# A nanobody on an archaeal nucleotidyltransferase domain, change by change

The target is a polymerase beta nucleotidyltransferase domain-containing protein from Archaea, and the binder is a nanobody. Nothing described here has been made or assayed: structures and binding effects alike are computed predictions.

Target sequence: MIKKDLMQKIGQIVGSYPEVLAAYVFGSFLEKDDFRDIDVALLLSGNPTSYQAVKLAMHIGSDLDLKLHIGRDFDVRILNNAHPEFQYEVVKTGVAVYSRSDRDRFDWEAEVISTYLDLKEMYDYYDREYLARA

Starting nanobody sequence: EVQLQESGGGLVQAGGSLRLSCAASGRTFSINAMGWFRQAPGKEREFVAEIPVYGGTTYYADSVKGRFTISRDNAKNTVYLQMNSLKPEDTAVYYCAAFAQGRGAKIYWGQGTQVTVSS

Folding the sequences together gives this model.
Amino acid sequence: MIKKDLMQKIGQIVGSYPEVLAAYVFGSFLEKDDFRDIDVALLLSGNPTSYQAVKLAMHIGSDLDLKLHIGRDFDVRILNNAHPEFQYEVVKTGVAVYSRSDRDRFDWEAEVISTYLDLKEMYDYYDREYLARA
Amino acid sequence: EVQLQESGGGLVQAGGSLRLSCAASGRTFSINAMGWFRQAPGKEREFVAEIPVYGGTTYYADSVKGRFTISRDNAKNTVYLQMNSLKPEDTAVYYCAAFAQGRGAKIYWGQGTQVTVSS
């Protein structure tokens, strides 16, 4: 199955879940022909607890395995309340395969980028202050 | 594999306080959200509190809001549940949980620690 067709099928399956606002494929699947796993990141609606989010991720991962039969594992992760560095990595290097509302997704991506750059600037400031004292 | 070890349970009078600890081994703590659940005799296991993997909002069951506080110490790979103003209805076995994502997506449970609140 061609990667483009696979990404489209992934988007169709994850998009069938009303909780899913957006989905991305990222990681080695995009970079290599000999990838081991398919990394999928989900943005969920509402304010799910981490317990709720993990249960849904486990279910969606199993559903992808069942429906696609590609001989690779799906590595499904939740973007809600994840580390800002992870969110930024997915936004910058991933490919959106599902979006319920492109406007809402782009707004969320902008917030992710803004948050990450603010945190990085703060860390860079403290690092310079620490090294200046050394 | 992931191992979770609870401690700090015991017998306490109503109105008292206890602090539960959950030590995590392996990579469980640094990459996972952590939580506490409890199970009273004859009842289903219920959510108590959770703390995200990164700084964000902690969540609490309505029955414990304002009385219980979840926290984490990343240096010690430990999550805590500070329980204040304890009531007899808080009597249960308390379980630590780790919410792992990705290929190994799974909820990992500790063995539980008994909390008994006497009136």

Residues are numbered sequentially along each chain, not by an antibody scheme.

In the starting model, CDR2 and CDR3 do most of the work. In CDR2, the binder's Glu50 hydrogen-bonds to the target's Ser50 at the start of a helix, while Val53 and Tyr54 lie against the target loop around Ala82 and His83. In CDR3, Phe99 covers the target's Ser50, Tyr51 and Val54, Gln101 lies along the strand residues Arg77 and Ile78, and Arg103 pairs with Asp37. Framework Phe37 adds contact with Tyr51. This design is the first reference; a change is carried forward only when it is predicted to beat the reference.

## Trial 1: Phe99 to isoleucine, Gly102 to asparagine

Isoleucine in place of Phe99 with asparagine in place of Gly102, both in CDR3, is predicted to leave the binder's hold on the target about as it was. The reference stays. Ile99 keeps the contacts with the target's Ser50, Tyr51 and Val54, probably because it is still greasy. Asn102 loses a backbone hydrogen bond to Val76, and framework Trp109 gains contact with Tyr51.

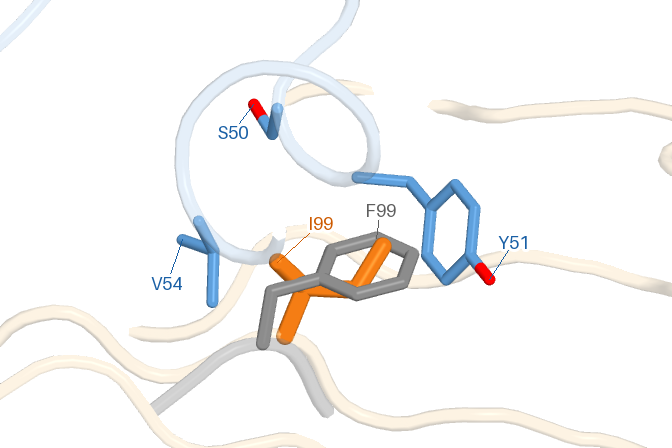
Isoleucine in place of Phe99, with the old side chain gray, the new one orange and target residues Ser50, Tyr51 and Val54 blue. Only one of the repeated predictions is pictured each time, with dashes for its possible hydrogen bonds; the text counts only contacts that most of the models share.

## Trial 2: Glu50 to tryptophan, Ala100 to isoleucine, Ile107 to threonine

With tryptophan in place of Glu50, isoleucine in place of Ala100 and threonine in place of Ile107, the nanobody likely ranks alongside the reference as a binder, and the reference stays. The predicted pose is different, though. Trp50 leaves the target's Ser50 for Ser114, Leu117 and Asp118, and Thr107 hydrogen-bonds to the target's Asp107 and Glu111. The result therefore says little about what these positions need at the original site.

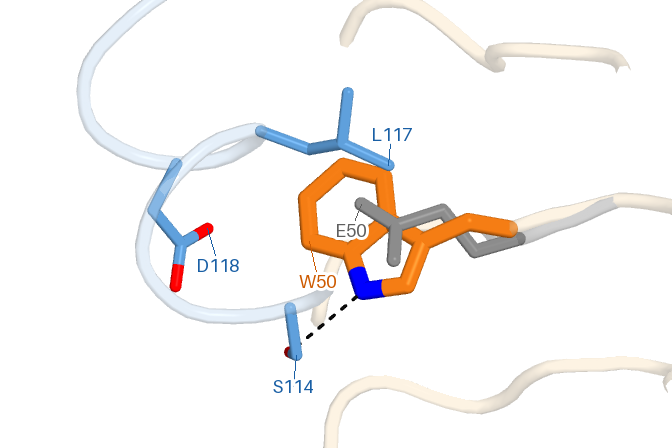
Tryptophan in place of Glu50 near target residues Ser114, Leu117 and Asp118, with the old binder laid onto the new pose.

## Trial 3: Gln101 to aspartate, Ala105 to leucine

The effect of aspartate in place of Gln101 and leucine in place of Ala105 on binding, judged against the reference, is a predicted improvement. Both CDR3 changes are carried forward. Gln101 touched Val54, Arg77 and Ile78; Asp101 instead forms a salt bridge with the target's Arg77, as opposite charges should. Leu105 moves from Met58 to Val54, a greasy partner for a larger greasy side chain. The pose also shifts, bringing Tyr59 onto Asn47, so the gain can't be divided between the two.

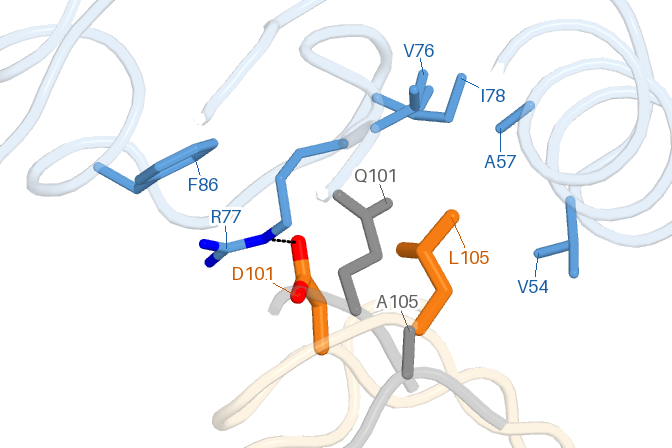
Aspartate in place of Gln101 and leucine in place of Ala105, with the old binder laid onto the new pose, near target residues Val54, Arg77 and Ile78.

## Trial 4: Tyr54 to glycine, Gly56 to lysine

Glycine in place of Tyr54 and lysine in place of Gly56, both in CDR2, are expected to weaken binding severely. The reference stays. Tyr54 lies on the target's His83 and Pro84, whereas Gly56 makes only marginal contact with Asn81. The model finds no placement it trusts for the variant, so its new contacts can't be read. Losing the aromatic ring is a likely contributor, but the lysine is not cleared.

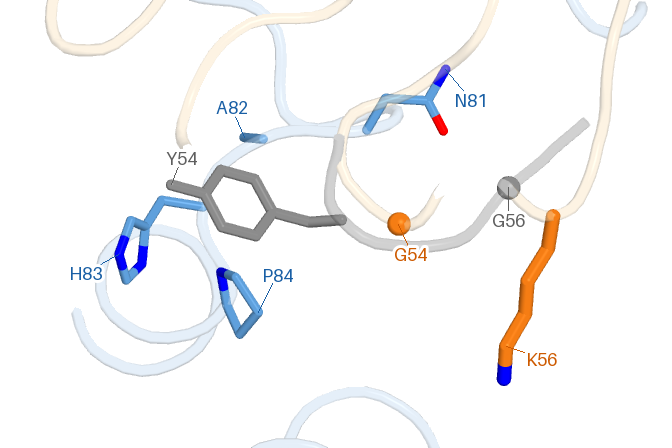
Glycine in place of Tyr54 and lysine in place of Gly56, laid onto the earlier pose, near target residues Asn81, Ala82, His83 and Pro84.

## Trial 5: Pro52 to threonine, Asp101 to glutamine, Leu105 to alanine

Relative to the reference, threonine in place of Pro52, glutamine in place of Asp101 and alanine in place of Leu105 make the nanobody a poorer binder by prediction. The reference stays. Thr52 still touches the target's Asn81 from CDR2. The two CDR3 changes restore the starting residues: Gln101 regains Ile78 but gives up the salt bridge with Arg77, and Ala105 is probably too small to hold Val54.

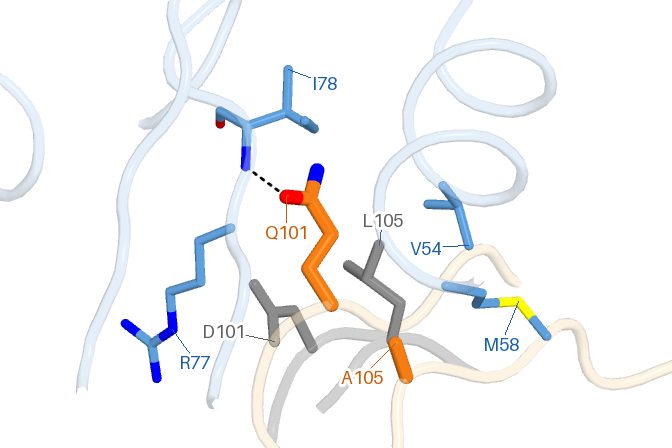
Glutamine in place of Asp101 and alanine in place of Leu105, with the old binder laid onto the new pose, near target residues Val54, Met58, Arg77 and Ile78.

## Trial 6: Gly102 to tyrosine, Leu105 to proline

Swapping in tyrosine for Gly102 and proline for Leu105 is predicted to leave the nanobody a far weaker binder of the target. The reference stays. Tyr102 finds no steady partner, while Pro105 still touches the target's Val54 and adds Ala57. Asp101 even gains hydrogen bonds, although Tyr59 loses some of its contact with the 47–48 loop. These contacts don't account for so large a drop.

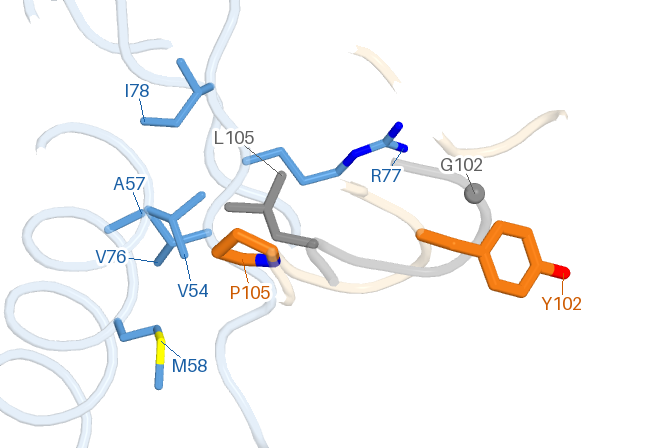
Proline in place of Leu105 and tyrosine in place of Gly102, near target residues Val54, Ala57, Val76 and Arg77.

## Trial 7: Ala33 to histidine, Tyr59 to asparagine, Leu105 to threonine

Histidine in place of Ala33, asparagine in place of Tyr59 and threonine in place of Leu105 are predicted to leave the binder's hold on the target much looser than in the reference, which stays. In the reference, Tyr59 in CDR2 covers the target's Asn47, Pro48 and Thr49, and Leu105 meets Val54; Ala33 in CDR1 is only near Ser50. The variant has no reliable pose. Smaller, more polar side chains at 59 and 105 may cost greasy contact, but the three changes can't be separated.

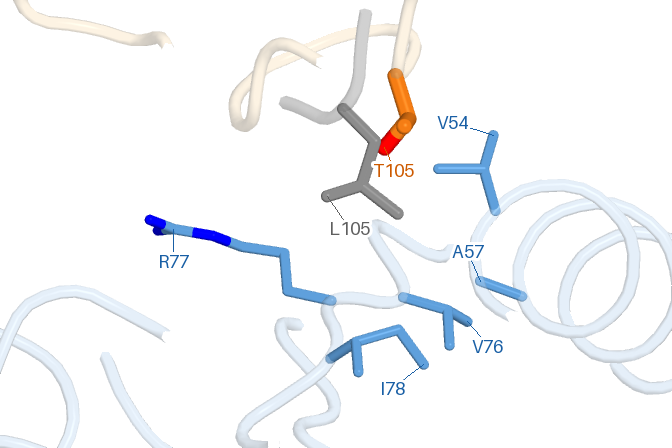
Threonine in place of Leu105, near target residues Val54, Ala57, Arg77 and Ile78.

## Trial 8: Asn32 to alanine, Glu50 to histidine, Leu105 to methionine

With alanine in place of Asn32, histidine in place of Glu50 and methionine in place of Leu105, the nanobody likely ranks far below the reference as a binder. The reference stays. Asn32 in CDR1 touches the target's Ala82, Glu50 hydrogen-bonds to Ser50, and Leu105 rests on Val54. Again the variant's pose can't be trusted. Loss of the acidic group at 50 is one plausible cause among three.

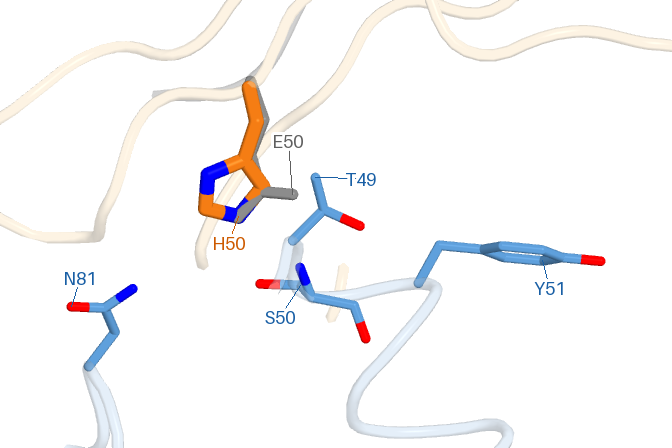
Histidine in place of Glu50, laid onto the earlier pose, near target residues Thr49, Ser50, Tyr51 and Asn81.

## Trial 9: Tyr54 to tryptophan

The effect of tryptophan in place of Tyr54 on binding, judged against the reference, is predicted to be roughly neutral, so the reference stays. Trp54 keeps the CDR2 contact with the target's His83 and Pro84, presumably because it is also a large aromatic. Small losses appear nearby, where Pro52 leaves Asn81 and Tyr59 drops a hydrogen bond to Pro48.

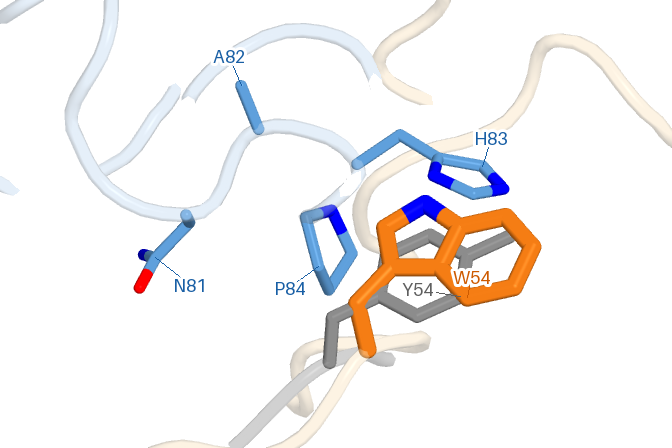
Tryptophan in place of Tyr54, near target residues Asn81, Ala82, His83 and Pro84.

## Trial 10: Tyr54 to isoleucine, Leu105 to threonine

Isoleucine in place of Tyr54 and threonine in place of Leu105 are expected to weaken binding greatly. The reference stays. Ile54 holds the target's His83 but loses Pro84, as might follow from a smaller side chain without a ring. Thr105 still reaches Val54, though as a more polar partner. Either change, or both, could be responsible.

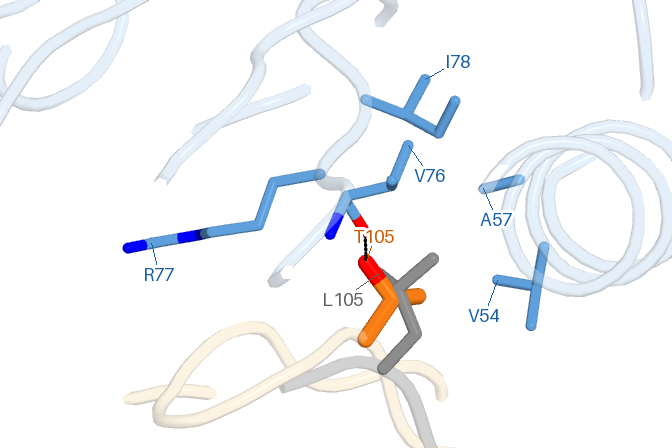
Threonine in place of Leu105, near target residues Val54, Ala57, Val76, Arg77 and Ile78.

## Trial 11: Gly55 to asparagine

Relative to the reference, asparagine in place of Gly55 makes the nanobody a much better binder by prediction, and it is carried forward. Gly55, in CDR2, has no side chain to offer and only skims the target's Asn81. Asn55 hydrogen-bonds to Asn81, a natural match of polar groups, and neighboring Tyr54 now also meets Ala82. Tyr59 loses hydrogen bonds to the 47–48 loop, evidently an affordable cost. As the only change, Asn55 earns the credit.

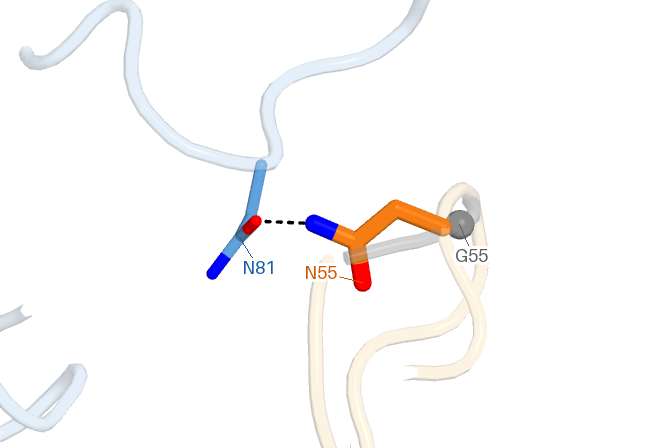
Asparagine in place of Gly55, near target residue Asn81.

## Trial 12: Asn32 to valine, Tyr54 to asparagine, Gly104 to threonine

Swapping in valine for Asn32, asparagine for Tyr54 and threonine for Gly104 is predicted to leave the nanobody a far weaker binder of the target. The reference stays. Val32 gains His83, but Asn54 gives up most of Tyr54's cover over Ala82, His83 and Pro84, probably for lack of size and a ring. Asn55 also loses its bond to Asn81, and Asp101 its packing against Arg77. The blame remains shared.

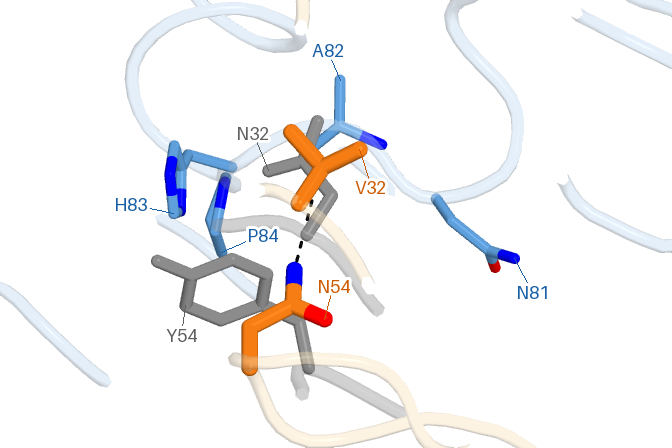
Asparagine in place of Tyr54 and valine in place of Asn32, near target residues Asn81, Ala82, His83 and Pro84.

## Trial 13: Asp101 to glutamate, Ile107 to leucine

Glutamate in place of Asp101 and leucine in place of Ile107, both in CDR3, are predicted to leave the binder's hold on the target much looser than in the reference, which stays. Glu101 keeps the salt bridge with the target's Arg77 but not the close packing, perhaps because it is longer. Leu107 keeps Tyr51 and loses Val54. Charge alone does not rescue the pair.

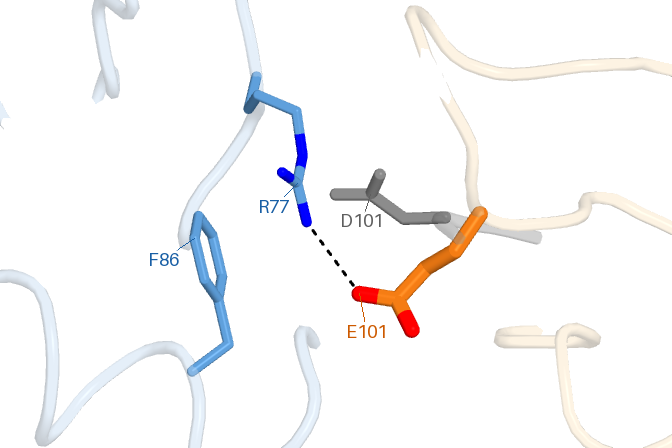
Glutamate in place of Asp101, near target residues Arg77 and Phe86.

## Trial 14: Phe29 to leucine, Gly104 to phenylalanine

With leucine in place of Phe29 and phenylalanine in place of Gly104, the nanobody likely ranks far below the reference as a binder. The reference stays. Position 29, in CDR1, has no steady target contact before or after. Phe104 finds none either, while its CDR3 neighbors Asp101 and Leu105 lose their packing on the target's Arg77. The bulk of Phe104 may disturb them, though Leu29 is not excluded.

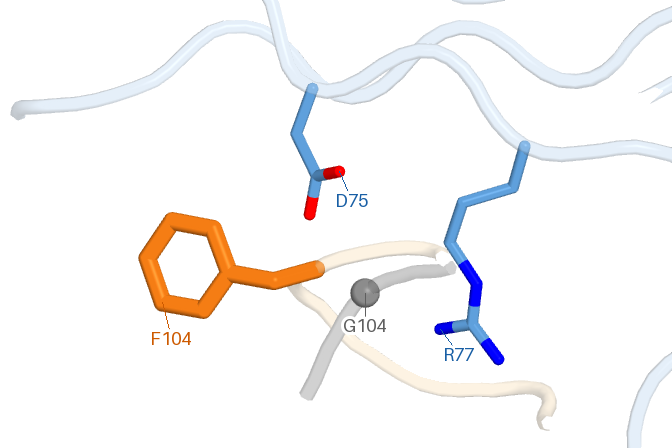
Phenylalanine in place of Gly104, near target residues Asp75 and Arg77.

## Trial 15: Tyr54 to tryptophan, Tyr59 to methionine, Gly102 to tyrosine

The effect of tryptophan in place of Tyr54, methionine in place of Tyr59 and tyrosine in place of Gly102 on binding, judged against the reference, is a predicted improvement. All three are carried forward. Trp54 keeps Ala82, His83 and Pro84. Met59, flexible and greasy, widens its contact from the target's Asn47 to Pro48 and Thr49. Tyr102 has no steady partner, and Asn55 loses its bond to Asn81. Met59 shows the clearest new contact, but the gain belongs to the set.

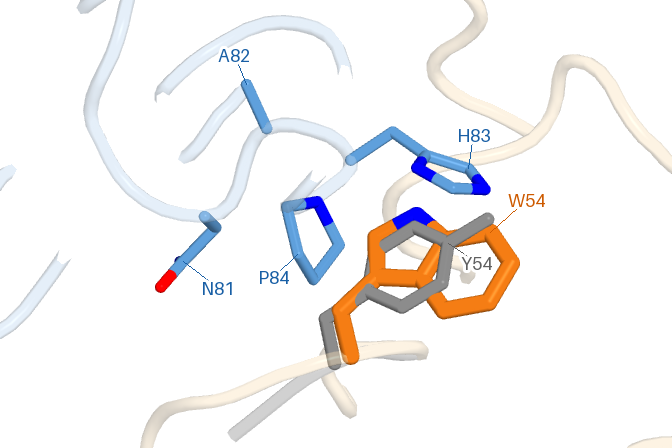
Tryptophan in place of Tyr54, near target residues Asn81, Ala82, His83 and Pro84.

## Trial 16: Phe99 to glutamine, Asp101 to asparagine

Glutamine in place of Phe99 and asparagine in place of Asp101 are expected to weaken binding severely. The reference stays. Gln99 keeps the target's Ser50 but loses Tyr51, a likely price of replacing a greasy ring with a polar chain. Asn101 still hydrogen-bonds to Arg77 but, being uncharged, cannot form the salt bridge. Their shares are unknown.

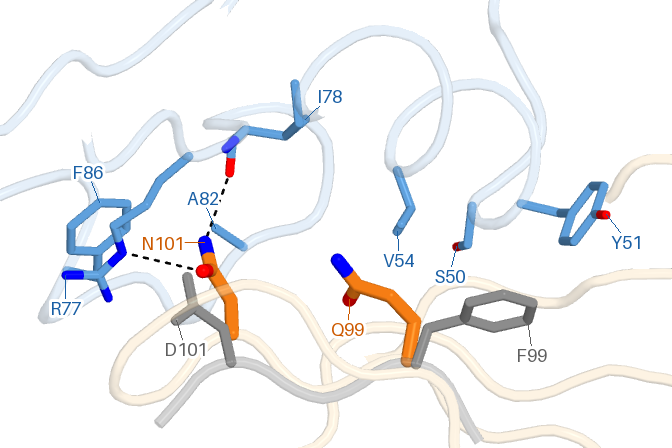
Asparagine in place of Asp101 and glutamine in place of Phe99, near target residues Ser50, Tyr51, Val54 and Arg77.

## Trial 17: Glu50 to aspartate, Asp101 to serine

Relative to the reference, aspartate in place of Glu50 and serine in place of Asp101 make the nanobody a poorer binder by prediction. The reference stays. Asp50 holds the backbone of the target's Ser50 and Tyr51 but loses the bond to the Ser50 side chain, perhaps because it is shorter. Ser101 still touches Arg77 without a charge to pair with it. Leu105 gains Ala57 and Met58, which evidently does not compensate.

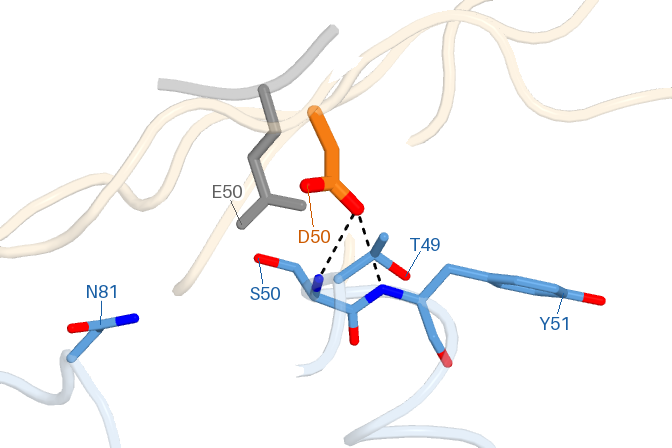
Aspartate in place of Glu50, near target residues Thr49, Ser50, Tyr51 and Asn81.

## The final design

The best design is the one from trial 15, predicted to bind far better than the start. It carries Trp54, Asn55, Met59, Tyr102, Asp101 and Leu105, and its modelled interface is confident.

Final nanobody sequence: EVQLQESGGGLVQAGGSLRLSCAASGRTFSINAMGWFRQAPGKEREFVAEIPVWNGTTMYADSVKGRFTISRDNAKNTVYLQMNSLKPEDTAVYYCAAFADYRGLKIYWGQGTQVTVSS

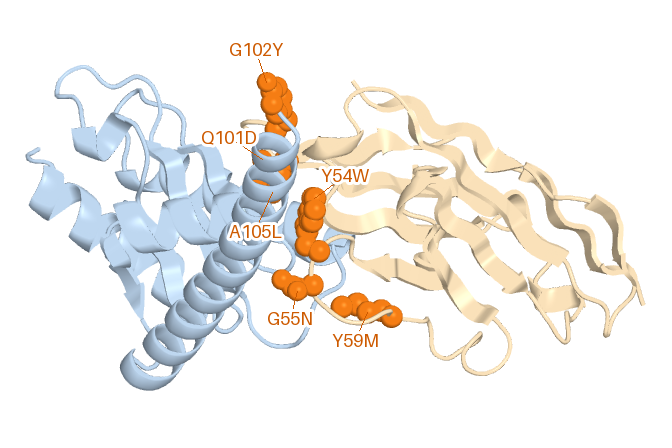
The whole final complex, with the target pale blue, the binder pale orange and the side chains that differ from the start shown as orange spheres.

## What this target wants from a binder

The predictions favor a large aromatic at 54, over the target's Ala82, His83 and Pro84. Tyrosine and tryptophan serve about equally when swapped alone, while glycine, isoleucine and asparagine appear only in sets that fare far worse. Asparagine at 55 is the best-supported single change, although its bond to Asn81 is absent from the final model, so that bond cannot be the whole story.

At 101, aspartate facing Arg77 is favored. Glutamine, glutamate, asparagine and serine all sit in losing sets, which suggests that both charge and fit matter. Leucine at 105 suits Val54; alanine, proline, threonine and methionine do worse, always in company. Glutamate at 50 suits Ser50, and a greasy residue at 99 suits Tyr51, with isoleucine tolerated there. Methionine at 59 covers the 47–49 loop well, whereas asparagine there falls in a losing set.

The predictions advise against polar or undersized replacements at these contact points, and against adding bulk at 104, with the caution that most of these lessons come from changes made together.